# Designing a nanobody against an aspartyl protease

The target was an aspartyl protease: MGTFYIEIGLGDEQGSNWRTLDALVDTGASTTSLPASVLQELGVRPLSTERFRFAQGEVRELPVGYTWIRFAGKEVITQVIFNAEGTSPLLGALALEAAYMAVDPVGQRLIPVEGFLM

The starting nanobody, numbered sequentially rather than by an antibody scheme, was: QVQLVESGGGLVQAGDSLRLSCAASGRTSSLHAMAWFRQAPGKEREFVAAIRLRSGSTYYADSVRGRFTISKDNAKNTVNLRMNSLKSEDTAIYYCAASNLIWIRDYSRLENYNYWGQGTQVTVSS

Predicted complex (target, then binder):
């Protein structure tokens, strides 16, 4: 499975203030993961704590919230993980599905797809 | 620590093209964006163009959109500015800048850039 970077916009909960950053597109991850500091700067609230299994089998509890993400000409509200500083931003499968986008692994880009009823 | 060295400036006639290059060296893996700014005599330093280094996304000042192109060469750790259809008002010292900020709100703000080159003069005669 190919991975590649795209620019994403990260918005506050009102969609009024935005930051841009590069995120790694990785369909092996369900939930979009971001440094907690950018989410905190935008005032995004952690609404719950959820358990996540990492590739080496580690399970960690991390705060999650919901906010606006902009990529590939699309804007969606999606779940975001408040992750540790120094971790690379990651655009996960749930955000792609919400935006009706899939990965073209040969072309290493996002392409529009037919979605399910939303 | 990161060092930035600009090259490619010179004297050209209006309507000509010119290509500027900025070579980055040192701890370049910490950089997330690079940009060009310019300063004409008696004026404030102003934003020209920026590029995100991993995604390649680009941003332009309105005054240069459609005429200038910023690009990167990952193999050489360089960022280029191709300037087409040059006008006399493009005359300025052009500065390369780089940012170690993972996220940026406004690419035109000088305070978002941690490293700066010495500048290269571009003069467009009419």
């Amino acid at each position: 499975m190919g991975t590649f970077y795209i620019e994403i916009g990260l918005g506050d909960e009102q969609g009024s203030n935005w930051r841009t950053l590069d995120a790694l597109v990785d369909t092996g991850a369900s939930t979009t993961s971001l440094p907690a500091s950018v989410l905190q700067e935008l005032g995004v609230r952690p609404l719950s704590t959820e358990r996540f299994r990492f590739a080496q089998g580690e399970v960690r509890e991390l705060p999650v919230g919901y906010t606006w993400i902009r990529f590939a000409g699309k804007e969606v509200i999606t779940q975001v993980i408040f992750n540790a500083e120094g971790t690379s931003p990651l655009l996960g499968a749930l955000a792609l599905e919400a935006a009706y986008m899939a990965v073209d692994p040969v072309g290493q880009r996002l392409i529009p797809v037919e979605g399910f009823l939303m | 620590q990161v060092q930035l060295v600009e090259s490619g400036g010179g004297l050209v006639q209006a309507g000509d093209s010119l290509r500027l290059s900025c070579a980055a060296s040192g701890r370049t893996s910490s950089l997330h964006a690079m940009a060009w700014f310019r300063q004409a005599p008696g004026k404030e330093r102003e934003f020209v163009a920026a590029i995100r280094l991993r995604s390649g996304s680009t941003y332009y000042a309105d005054s240069v959109r459609g005429r200038f192109t910023i690009s990167k060469d990952n193999a050489k750790n360089t960022v280029n500015l191709r300037m087409n259809s040059l006008k006399s008002e493009d005359t300025a010292i052009y500065y390369c800048a780089a940012s170690n900020l993972i996220w940026i709100r406004d690419y035109s703000r000088l305070e978002n850039y941690n490293y700066w080159g010495q500048g290269t003069q571009v003069t467009v005669s009419s």

Every effect described here came from comparing predicted interfaces, so structures and outcomes alike were computed, not measured.

## Round 1: R54L/S57T

We begin in the nanobody's CDR2 loop with R54L/S57T, which was predicted to weaken binding. The pair removed a positive charge and added a branched side chain nearby. Neither the parent nor the variant could be placed reliably on the protease, so no contacts explained the loss.

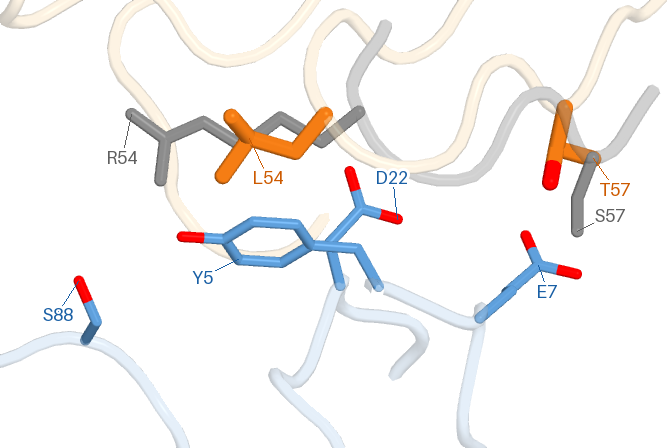
R54L/S57T near target Tyr5, Glu7, Asp22 and Ser88, with old side chains in gray, new ones in orange and target residues in blue. Here and below, any dashes link polar atoms that lie close in one sampled model; the text follows the consensus of the predictions, so the two can differ.

## Round 2: R54I/S55R

With R54I/S55R, again made on the starting sequence, predicted affinity fell. In effect, the arginine moved one place along CDR2, displacing a small hydroxyl group and leaving a hydrophobic residue behind. Preserving the loop's charge was apparently not enough, though the binding mode stayed uncertain.

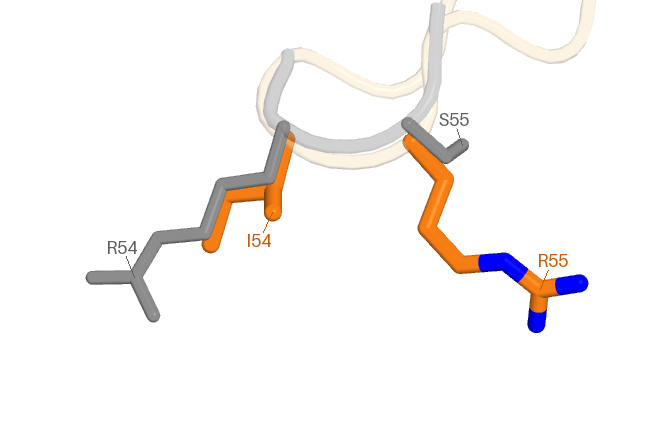
R54I/S55R, with the old binder overlaid on the new pose and no target residue near enough to draw.

## Round 3: S57G

The single mutation S57G was computed to be unfavorable. Glycine removes the side chain and frees the backbone, which may have loosened CDR2. Without a dependable complex, that remained a guess.

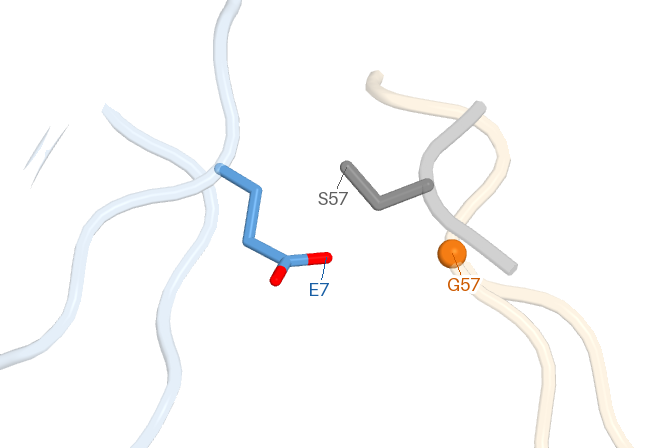
S57G, shown with target Glu7.

## Round 4: Y59I

Further along CDR2, the Y59I variant was predicted to bind more weakly. It gave up an aromatic ring and a hydroxyl for a side chain that cannot hydrogen bond. Its placement was too doubtful to show which loss mattered.

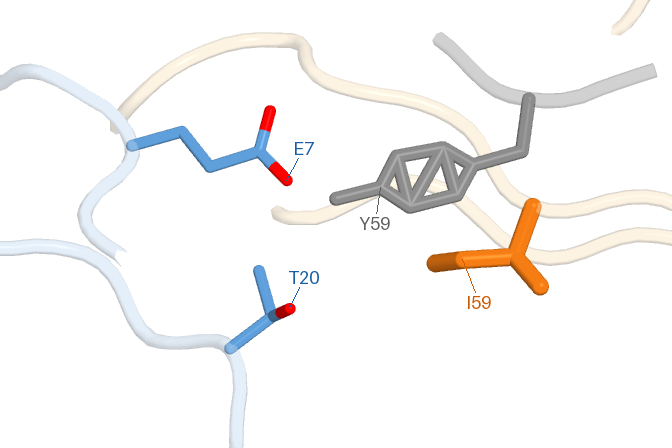
Y59I alongside target Glu7 and Thr20.

## Round 5: S55G/S57T

Next came S55G/S57T, and predicted affinity dropped. One CDR2 serine lost its hydroxyl while the other gained a methyl group, and no clear binding mode emerged. Thr57 had now appeared in two unsuccessful pairs, but never alone, so we cannot pin the blame on it.

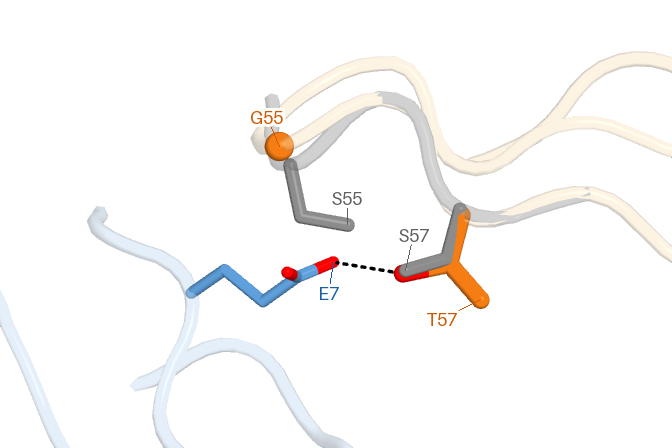
S55G/S57T and target Glu7, with the old binder superimposed on the new pose.

## Round 6: R52V/L53T

R52V/L53T was predicted to weaken binding. It put short, beta-branched residues side by side in CDR2, in place of a long cation and a leucine. The modelled complex was again too uncertain to supply a reason.

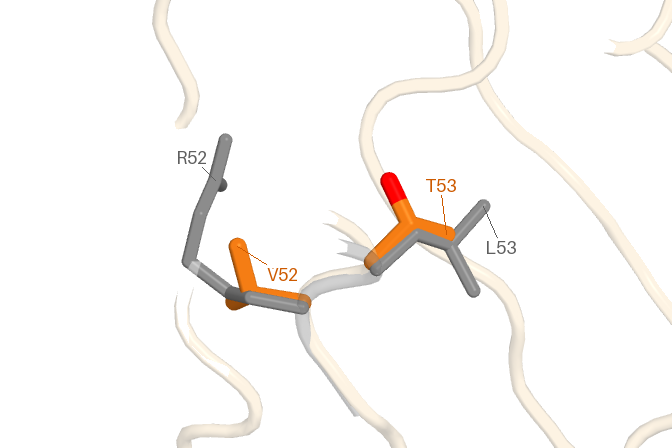
R52V/L53T, with the old binder laid over the new pose and no target residue within drawing range.

## Round 7: R52H/W103Y

Spanning CDR2 and CDR3, R52H/W103Y was computed to be unfavorable. Histidine is shorter than arginine and mostly neutral, and tyrosine offers less ring surface than tryptophan. Either change could have been costly, and there were no trustworthy contacts to consult.

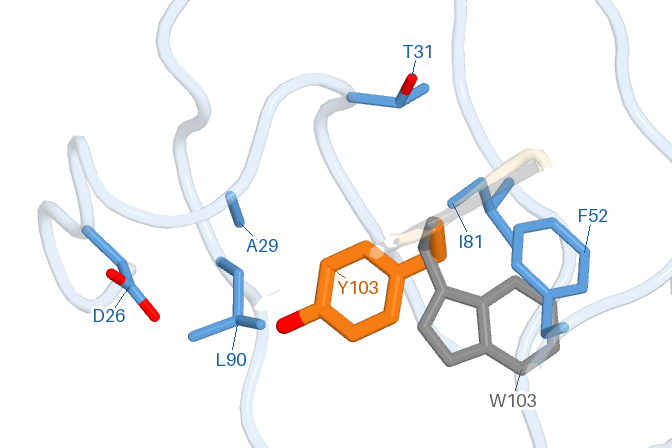
W103Y with target Asp26, Ala29, Thr31, Phe52, Ile81 and Leu90, the old binder overlaid on the new pose.

## Round 8: L53Y/I102N

Predicted affinity fell with L53Y/I102N, which brought a ring into CDR2 and turned a hydrophobic CDR3 residue into a small polar one. How the nanobody sat on the target remained unresolved, and the starting sequence was still the parent.

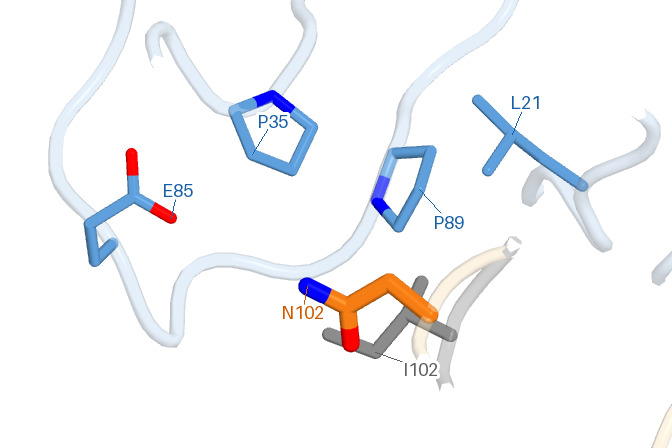
I102N among target Leu21, Pro35, Glu85 and Pro89.

## Round 9: Y59N

Y59N was predicted to strengthen binding, and this variant became the parent. With a small amide in place of the CDR2 tyrosine, the nanobody now took up a well-defined position on the protease. Yet Asn59 only grazed target Glu7. So faint a contact did not explain the gain, which may have been indirect.

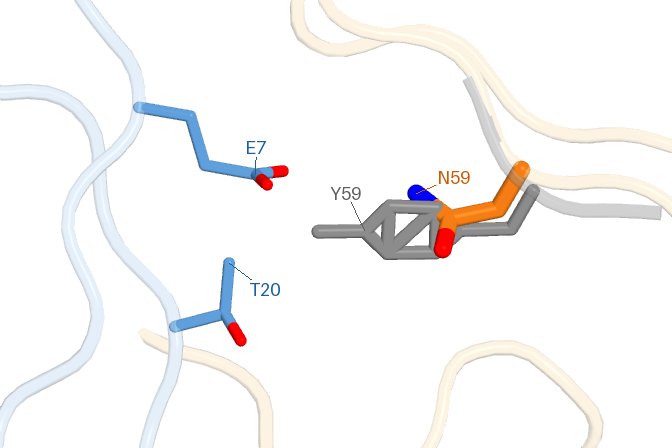
Y59N, shown with target Glu7 and Thr20.

## Round 10: S55H

On this new parent, S55H was predicted to weaken binding sharply, and it was dropped. Here we have contacts to reason from. Ser55 in CDR2 had nestled against target Tyr5, Ile6 and Glu7, hydrogen bonding to target Asp22 through both its backbone and its hydroxyl.

With histidine, the reliable placement disappeared. The likely reading is that serine fitted a tight spot beside the carboxylate, where an imidazole ring had too little room.

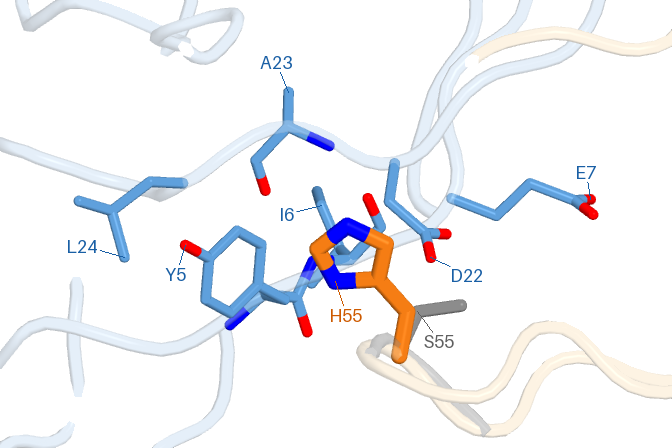
S55H laid onto the earlier design's pose, with target Tyr5, Ile6, Glu7, Asp22, Ala23 and Leu24.

## Round 11: A33V/I104E

The A33V/I104E variant was predicted to bind more tightly, and both mutations were carried forward. Position 33, in CDR1, made no consistent contact with the target as either alanine or valine. Position 104, in CDR3, hydrogen bonded to target Thr20, backbone to backbone, before and after.

The contacts therefore left the gain unexplained. Valine might have supported the loops from within, or glutamate might have suited its surroundings better than isoleucine, but this round could not separate them.

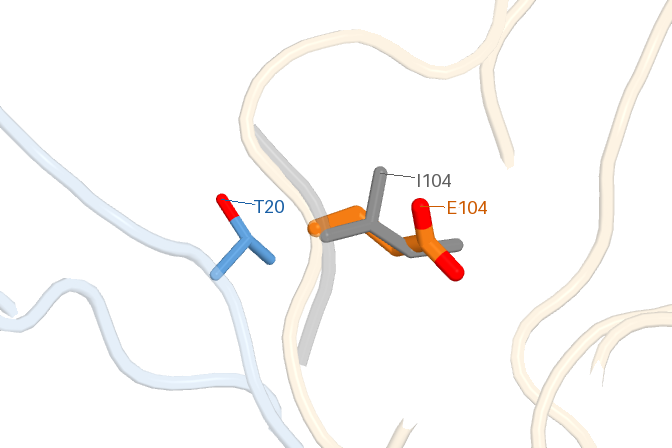
I104E beside target Thr20.

## Round 12: N59Y/I102Y

With N59Y/I102Y, predicted affinity rose steeply, giving us a new parent. In CDR3, Ile102 had only brushed target Thr20, Leu21 and Pro89. Tyr102 lay against target Leu21, Pro35 and Val38, and hydrogen bonded to Ser37 and the backbone of Val38. Tyrosine suits such a patch, because its ring covers nonpolar surface while its hydroxyl reaches polar groups at the edge.

In CDR2, Asn59 had by then no lasting contact, whereas the restored Tyr59 hydrogen bonded to target Glu7. Other contacts shifted too. Binder Ser57 and Tyr107 lost their hydrogen bonds to Glu7, while Tyr107 and the backbone of Glu104 gained bonds to target Thr20.

Notice that this round reversed Y59N, which had helped earlier. Perhaps the preference at 59 depended on the rest of the binder, or perhaps Tyr102 outweighed a cost there. Its contacts made Tyr102 the tempting explanation, but the gain belonged to the pair.

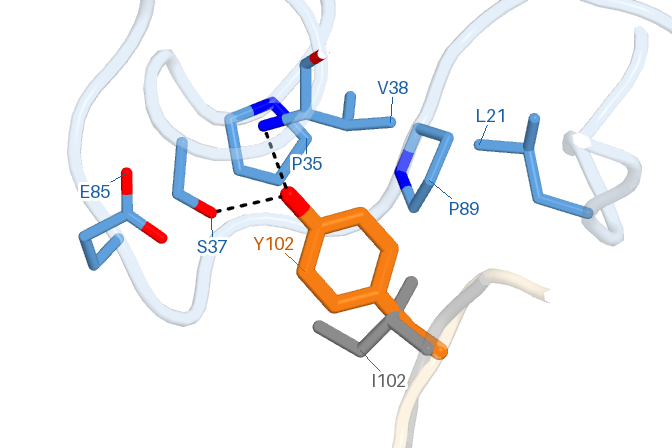
I102Y among target Leu21, Pro35, Ser37, Val38, Glu85 and Pro89.

## Round 13: E104R

The CDR3 charge reversal E104R was computed to be unfavorable, so Glu104 stayed. Arginine kept the same backbone hydrogen bonds with target Thr20, so those contacts did not account for the loss. Electrostatics offered one possibility. In the parent, neighboring Arg105 already lay close to target Arg19, and another positive charge may have added repulsion.

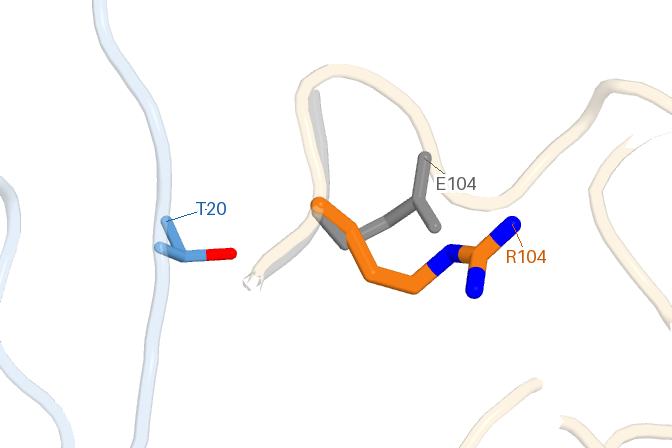
E104R next to target Thr20.

## Round 14: L53V/S57R

Back in CDR2, L53V/S57R was predicted to bind more weakly and was set aside. Position 53 skimmed target Asp22 as either residue. Arg57 kept the contact that serine had with target Glu7 and added a salt bridge, and binder Tyr59 now rested against Glu7 as well.

So a richer set of contacts did not guarantee a better prediction. Ordering and desolvating a long arginine may have cost more than the bridge returned, or valine may have disturbed the loop.

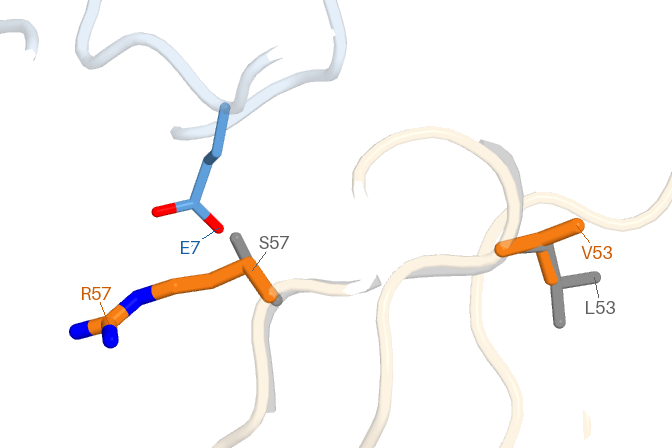
L53V/S57R, shown with target Glu7.

## Round 15: R52K/S57F

R52K/S57F caused a large fall in predicted affinity, and the parent was kept. In its CDR2, Arg52 had lain along target Glu7, Leu21 and Asp22, forming a salt bridge with Asp22, while Ser57 sat against Glu7. The variant had no dependable binding mode.

Lysine keeps the charge but lacks arginine's flat, hydrogen-bonding guanidinium group, and phenylalanine would bring nonpolar bulk to an acidic spot. Either or both could have been responsible.

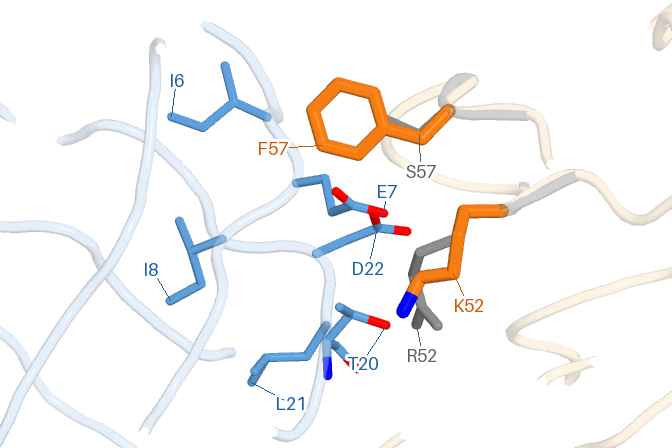
R52K/S57F laid onto the earlier design's pose, with target Ile6, Glu7, Ile8, Thr20, Leu21 and Asp22.

## The final design: A33V/I102Y/I104E

The best design came from round 12 and was predicted to bind far more tightly than the start, with a confidently modelled interface. Because position 59 had returned to tyrosine, the net mutations were A33V/I102Y/I104E.

Its sequence was: QVQLVESGGGLVQAGDSLRLSCAASGRTSSLHVMAWFRQAPGKEREFVAAIRLRSGSTYYADSVRGRFTISKDNAKNTVNLRMNSLKSEDTAIYYCAASNLYWERDYSRLENYNYWGQGTQVTVSS

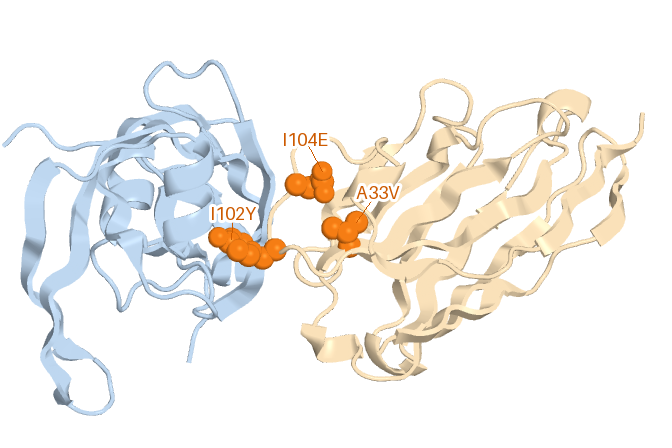
The whole final complex, with the target in pale blue, the binder in pale orange and side chains that differ from the start as orange spheres.

So what did this target want from a binder? In CDR2, the predictions favored polar side chains facing target Glu7 and Asp22. Arg52 supplied the salt bridge, and a small Ser55 hydrogen bonded to Asp22. Around them, Arg54 lay against target Tyr5 and bonded to Asp22 through its backbone, while Ser57 and Tyr59 met Glu7.

In CDR3, they favored a design with a hydroxyl-bearing ring at 102, against target Leu21, Pro35, Ser37 and Val38, and with Trp103 against target Arg19, Val38 and Glu41. Tyr107 and the backbone at 104 held target Thr20, and glutamate was preferred to arginine at 104.

The predictions argued against bulk at 55, positive charge at 104, and trusting a new salt bridge for its own sake. Every variant that replaced Arg52, Ser55 or Ser57 also lost predicted affinity, although most carried a second mutation and many had no reliable structure to explain why.